# Substitutions in a minibinder against a Trm112 family protein

The target was a Trm112 family protein from Xanthomonadales.

Target sequence: MLNPQLLDILCCPTSKVPLRLLRADELAAVNHALAQQAGDGSTPPAWEAGLVTRDRRTLYRIDAGIPVLLVDAALAVADIARFPEA

Starting minibinder: QEIAEEAFERFSREMREEFRNFIREMREEGSDVTEEDLEKMELLVEFMLKLARRGKLGQVEDMLNSIKYPEDPKFRKMFRRLVDRLEEFIRQQ

Computed backbone of the complex, before any changes:
Amino acid sequence: MLNPQLLDILCCPTSKVPLRLLRADELAAVNHALAQQAGDGSTPPAWEAGLVTRDRRTLYRIDAGIPVLLVDAALAVADIARFPEA
Amino acid sequence: QEIAEEAFERFSREMREEFRNFIREMREEGSDVTEEDLEKMELLVEFMLKLARRGKLGQVEDMLNSIKYPEDPKFRKMFRRLVDRLEEFIRQQ
Repeated sequence: MLNPQLLDILCCPTSKVPLRLLRADELAAVNHALAQQAGDGSTPPAWEAGLVTRDRRTLYRIDAGIPVLLVDAALAVADIARFPEA
Repeated sequence: QEIAEEAFERFSREMREEFRNFIREMREEGSDVTEEDLEKMELLVEFMLKLARRGKLGQVEDMLNSIKYPEDPKFRKMFRRLVDRLEEFIRQQ
């Protein structure tokens, strides 16, 4: 489980916008989109948890309790079909 | 696990010692290190240890850019020392 106080000291590495945990419905939408990006090859691993910038533009996964705040690992909310409304 | 356990345990011990020394130095200088400051610094140390487990030096810049506290002088000093140790550890792997 991610210590929520850790989010008080972390931000988006490019925009510096604060982060929050994905809700369950938001995480499901991300995982659905990831599953559909696989062609006839292997499916990317489902995210166990994730973060979104508070401006709701950028997504980062949490891997084994560690926020993966890497620019090249980020997903755009705009690319996630049916990402839930705020 | 790709990181030798003995090397990580030694690194962990050294990071915690450096954190304790930093807090001692700040208090000797008369800085007011509050309980809230300690909690945040401990979270930063824990985060840095998790980065060390991953062993990816090329990812360090993005991760460091994700930390809000570089502008607080207390956290900036500690942060710089911890970053130097992390980079050295990763280069040795």

Every structure and binding change described here was predicted by computation, and none was measured.

1. The first variant combined Q59E and D62G in the binder's third helix, and it scored far above the starting design. Q59 had only grazed target L70, whereas E59 rested against target I66. Glycine gave up D62's packing with target L70 and V71 and its hydrogen bond to the V71 backbone. Removing a charge from this hydrophobic patch may have outweighed those losses, though the substitutions were not tested separately. Both were carried forward.

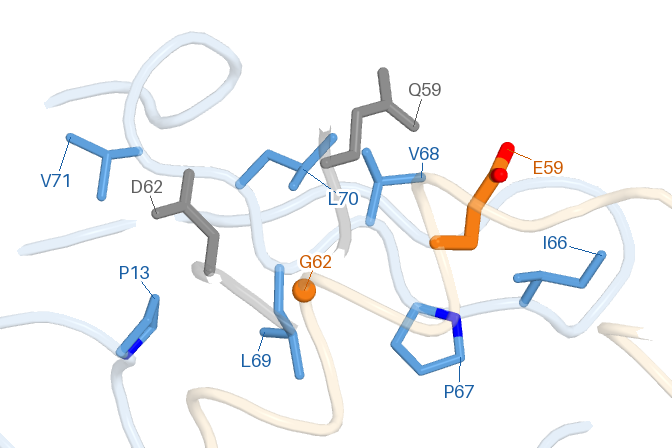
D62G and Q59E near target I66, L70 and V71, with old side chains in gray, new ones in orange and target residues in blue. Each close-up shows one of several predicted models, with close polar atoms joined by dashes; the text follows the consensus of the predictions, so the two can differ.

2. L44F and R54T, both in helix 2, sharply decreased predicted affinity relative to the best design so far. L44 had nestled against target L6 and I9, but phenylalanine only brushed I9, suggesting that the ring fitted poorly. Binder position 54 stayed at the fringe of target I66. Neither substitution was kept.

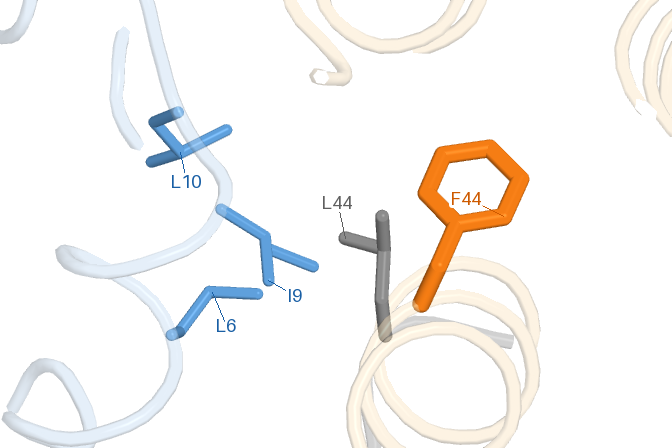
L44F beside target L6, I9 and L10.

3. K40Y in helix 2 with E59F in helix 3 was computed to be strongly unfavorable and was dropped. Tyrosine kept K40's contact with target I9 but lost its salt bridge to target D8. F59 spread from target I66 onto V68 and L70, while binder L44, F47 and L51 each lost hydrophobic contact. Extra packing on one helix may have come at the other's expense.

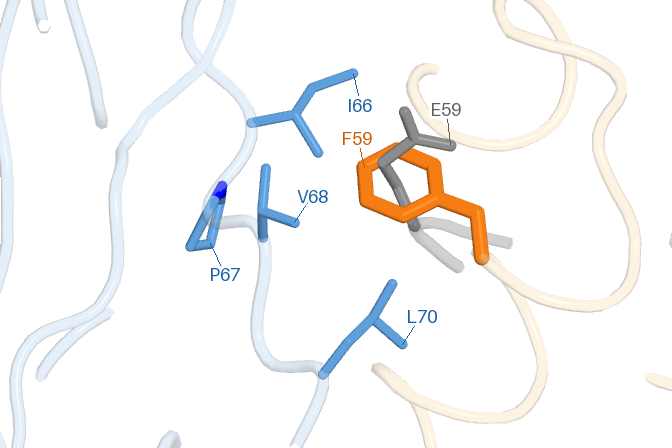
E59F with target I66, V68 and L70.

4. With E59P and M63R in helix 3, the variant was far inferior by the score and was set aside. Proline lost the glutamate's contact with target I66, and arginine found no lasting partner where methionine had met target P67. Proline can distort a helix, and a charged group is a poor match for a nonpolar ring, so either could have been responsible.

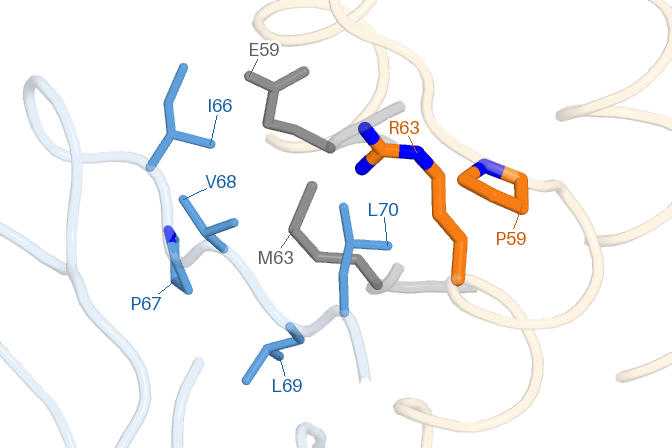
M63R and E59P along target I66 to L70.

5. L44F and L51D in helix 2, together with G58Q in helix 3, scored far below the best design so far. F44 again lost the leucine's packing, this time just skimming target L6. D51 still lay against target I66, placing a charge on a hydrophobic side chain at a likely cost in desolvation. Q58, like the glycine, hardly reached target L70. All three were discarded.

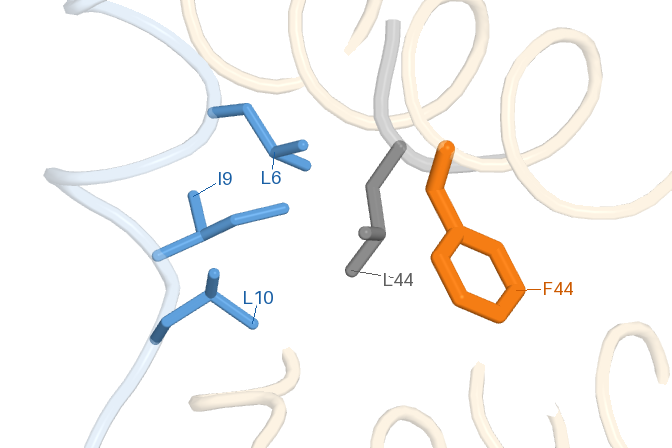
L44F facing target L6, I9 and L10.

6. The single substitution F47Y in helix 2 increased predicted affinity. The ring stayed against target L2 and L6, traded target P67 for I66, and gained a hydrogen bond to the backbone of target N3. Tyrosine plausibly suited this spot because it preserved aromatic packing while offering a hydroxyl to the nearby main chain. Y47 became part of the best design so far.

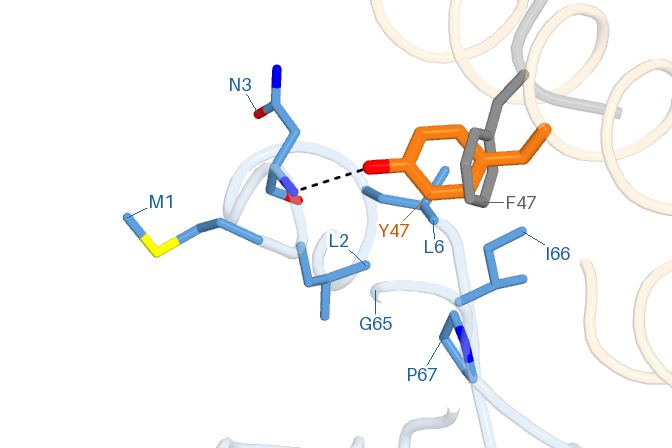
F47Y among target L2, N3, L6, I66 and P67.

7. K40W in helix 2 left predicted affinity about the same and was not adopted. Lysine had touched target Q5, D8 and I9 and formed a salt bridge with D8, while tryptophan retained only I9. A new hydrogen bond from binder E39 to target Q5 may have compensated. In this setting, the salt bridge appeared dispensable.

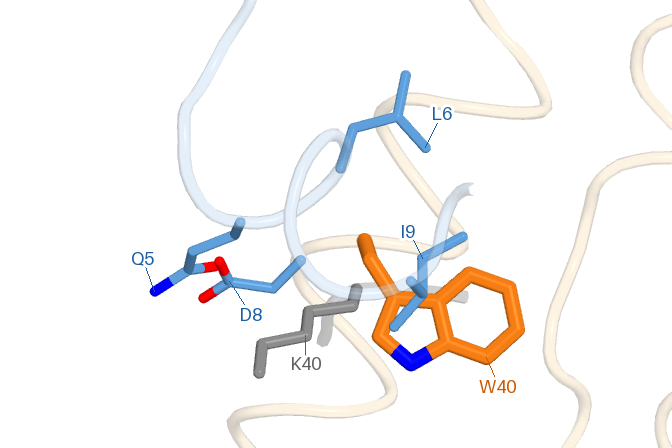
K40W next to target Q5, D8 and I9.

8. E59L, N65Y and S66L, all in helix 3, were computed to be highly unfavorable and were rejected. The binder could not be placed reliably on the target, so there were no new contacts to interpret. Beforehand, E59 had lain against target V68 and L70, the N65 backbone had hydrogen-bonded to target K16, and S66 had bonded to the backbone of target C11. Leucine might have crowded that close approach to C11, but the cause was not isolated.

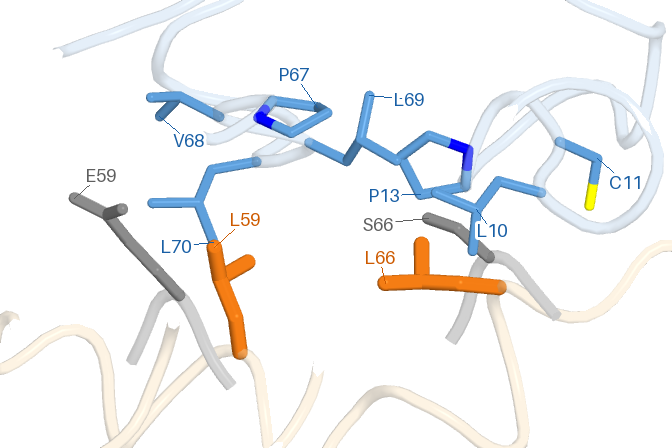
S66L and E59L with target C11, P13, V68 and L70.

9. L44A and L51A shortened two side chains in helix 2, and the variant was superior by the score. The leucines had packed against the target, L44 at L6 and I9 and L51 at I66, whereas the alanines made only glancing contact. Binder Y47 gained packing with target N3. The contacts did not readily explain the improvement, although smaller side chains may have let the helix settle more comfortably. Both alanines were kept.

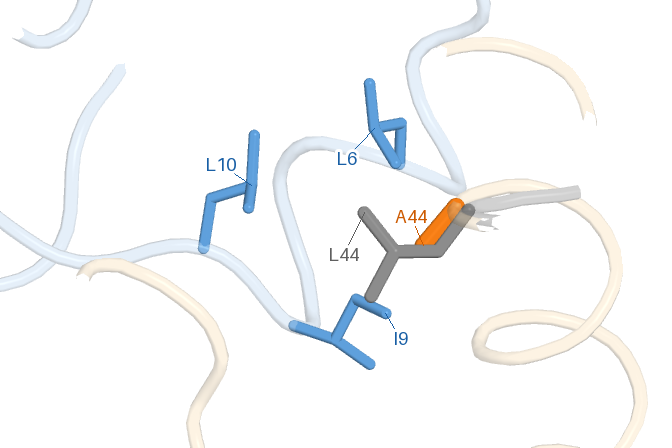
L44A opposite target L6, I9 and L10.

10. Predicted affinity decreased steeply with I67W, in the loop after helix 3. Isoleucine had lightly touched target I9 and L10, and tryptophan pressed more fully against I9. Meanwhile, binder K40 lost target Q5 and binder Y47 lost target I66. The large ring probably disturbed the surrounding fit, and I67 was retained.

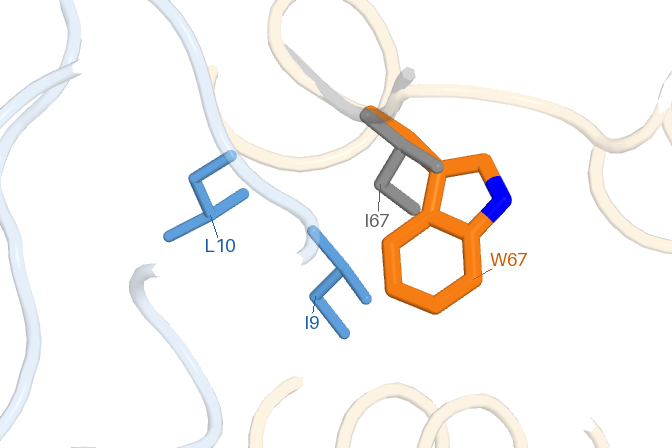
I67W beside target I9 and L10.

11. K40E and A44Q in helix 2, plus G62S in helix 3, scored far below the best design so far and went no further. No dependable bound arrangement emerged. Glutamate would have put a negative charge where K40 had paired with target D8. The other substitutions enlarged small residues, A44 near target L6 and I9 and G62 near target L69 and L70. Repulsion and crowding were both plausible causes.

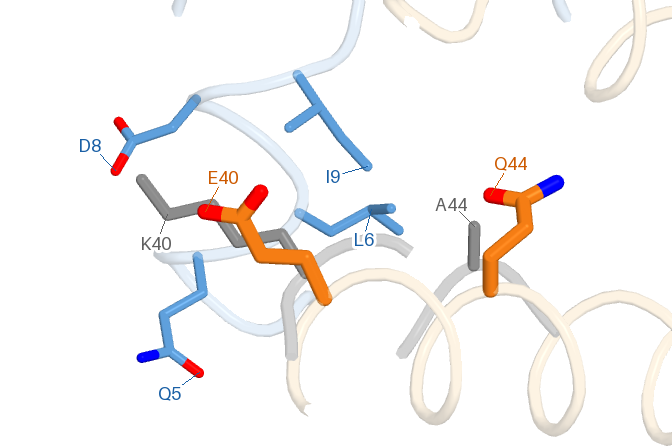
K40E and A44Q near target L6, D8 and I9.

12. Y47W in helix 2, N65K in helix 3 and K68M in the following loop made a variant that was inferior by the score. Tryptophan left target L2, N3 and I66 for L10, P67 and L69, moving its hydrogen bond from the N3 backbone to that of P67. K65 added contact with target P13. M68 preserved the lysine's packing and backbone bond to target I9, but lost the hydrogen bond to the backbone of target D8. The new contacts apparently did not repay the losses, and none of the three was kept.

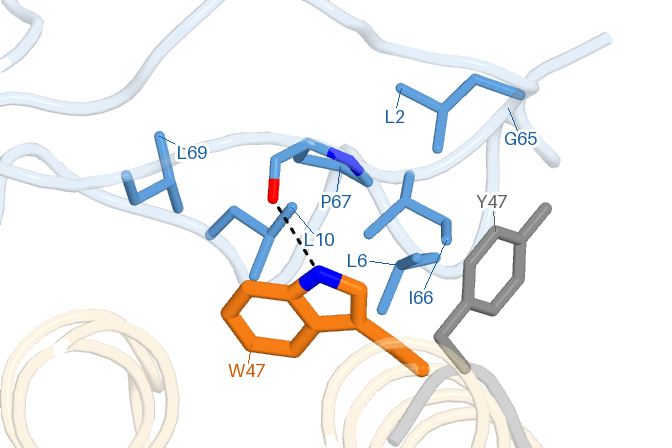
Y47W among target L2, L6, L10, P67 and L69.

13. L38A in helix 2, with G58R and M63I in helix 3, was computed to be favorable. Where glycine had scarcely reached target L70, arginine lay along it and formed a salt bridge with target D72. I63 maintained the methionine's contact with target P67, and binder position 38 had no consistent target contact before or after. The arginine offered the most visible explanation, but its share was not isolated. All three entered the best design so far.

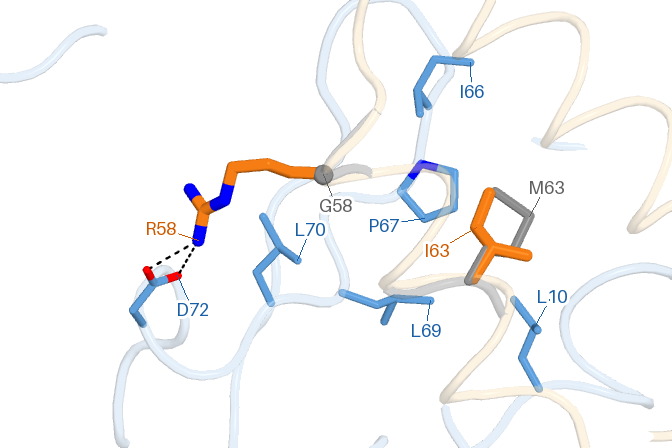
M63I and G58R with target P67, L70 and D72.

14. L43V in helix 2 and L82I in helix 4 scored about level with the best design so far and were not carried forward. Valine reached the same target residues as leucine, namely N3, Q5 and L6. Binder position 82 made no sustained contact with the target in either form, consistent with a neutral result for two conservative changes.

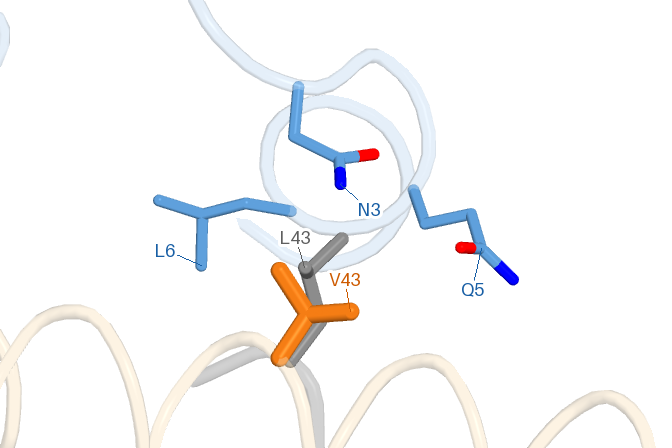
L43V against target N3, Q5 and L6.

15. L43N in helix 2 was computed to be roughly neutral. Asparagine held on to target N3 and Q5 but lost L6, while binder E39 gained a hydrogen bond to Q5. This partly polar edge of the target seemed to accept either a polar or a hydrophobic neighbor. The leucine stayed.

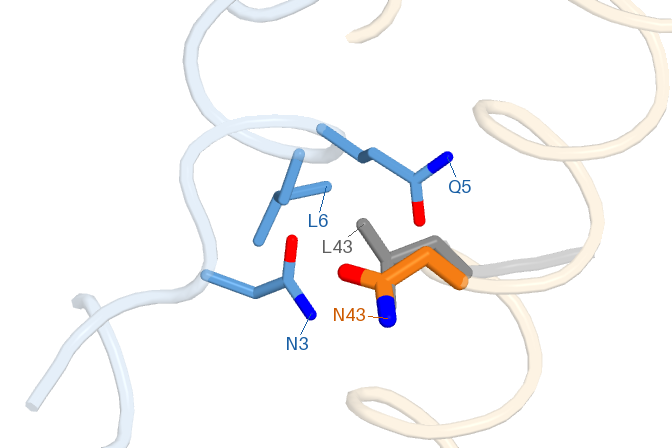
L43N alongside target N3, Q5 and L6.

16. Predicted affinity was essentially unchanged by S66T in helix 3. Threonine preserved the backbone hydrogen bond with target C11 and the contact with target L69, and added packing against C11 and P13. The bond between binder N65 and target K16 disappeared, perhaps offsetting that gain. Serine was retained.

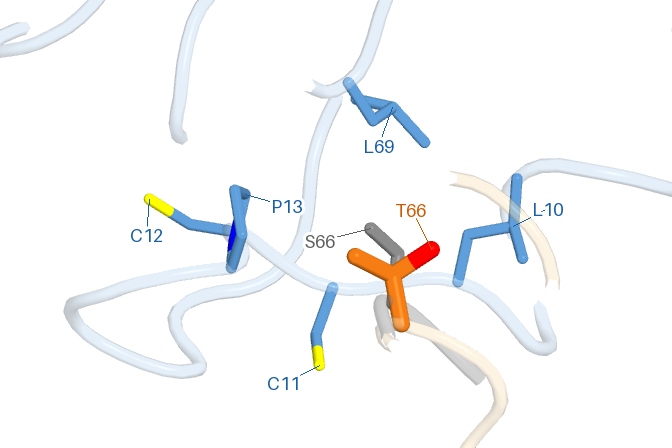
S66T near target C11, P13 and L69.

17. K50Y in helix 2 and I63R in helix 3 were far inferior by the score and were discarded. Tyrosine rested on target I66 as lysine had. Arginine exchanged the isoleucine's packing on target P67 for a hydrogen bond to its backbone, and binder K40 lost its salt bridge to target D8. Both variants containing R63 thus fared badly, suggesting a nonpolar preference there, although each carried another substitution.

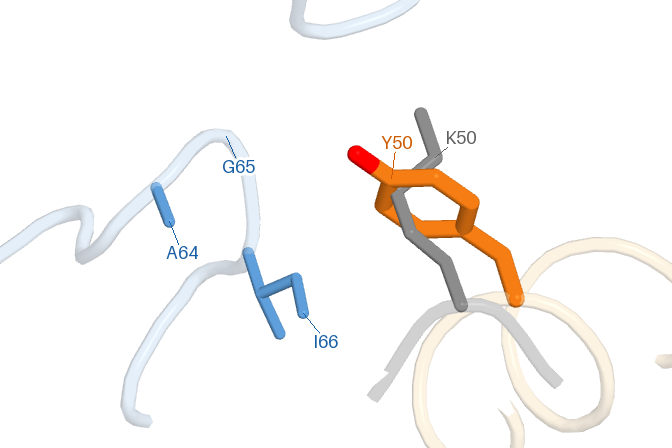
K50Y beside target A64, G65 and I66.

18. G62W in helix 3 and I67M in the adjoining loop greatly decreased predicted affinity. Both turned light contacts into fuller ones, W62 with target L69 and M67 with target I9. However, binder E59, I63 and K68 lost their packing against target I66, P67 and L10, respectively. The new side chains may have propped the surfaces apart, and neither was kept.

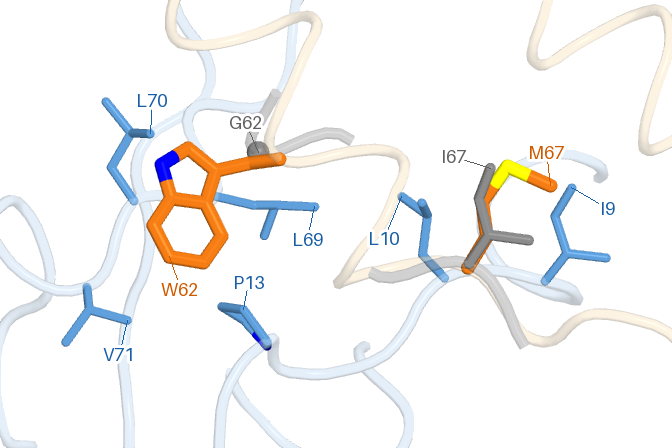
G62W and I67M with target I9, L10, L69 and L70.

The best design overall was variant 13, which scored far above the start and had a confidently predicted interface. It carried L38A, L44A, F47Y, L51A, G58R, Q59E, D62G and M63I.

Final sequence: QEIAEEAFERFSREMREEFRNFIREMREEGSDVTEEDAEKMELAVEYMLKAARRGKLREVEGILNSIKYPEDPKFRKMFRRLVDRLEEFIRQQ

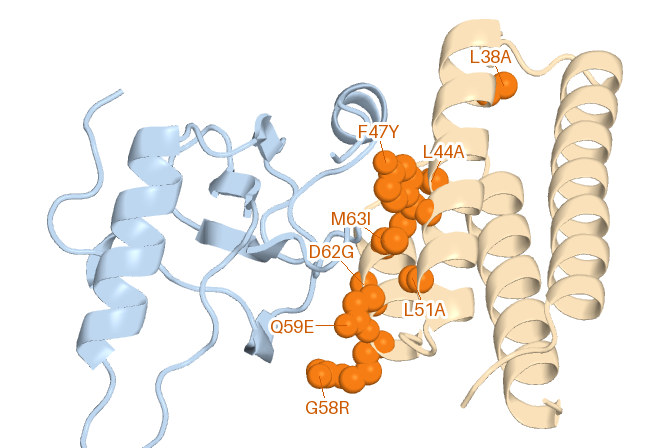
The whole final complex, with the target in pale blue, the binder in pale orange and side chains that differ from the start as orange spheres.

For this target, the predictions favored a binder that covered two largely hydrophobic stretches, L2 to C11 and I66 to L70, while hydrogen-bonding to exposed backbone. On helix 2, the clearest preference was tyrosine at position 47, packing against target L2 and L6 and bonding to the N3 backbone. Binder K50 and A51 covered target I66. Binder K40 paired with target D8, though tryptophan did about as well, and position 43 accepted leucine, valine or asparagine.

On helix 3, the favored combination placed arginine at 58 by target L70 and D72, glutamate at 59 against target I66 and V68, and a nonpolar residue at 63 on target P67. Serine or threonine at 66 and lysine at 68 made backbone hydrogen bonds with target C11 and I9, respectively.

The predictions also favored small residues at binder positions 44, 51 and 62. They argued against tryptophan at 67 and, from combined substitutions only, against bulk at 44, 62 or 66, acidic residues at 40, 51 or 62, and arginine at 63. A larger side chain that gained contact locally often came with losses elsewhere, so the favored design was one that left room for the rest of the interface to fit.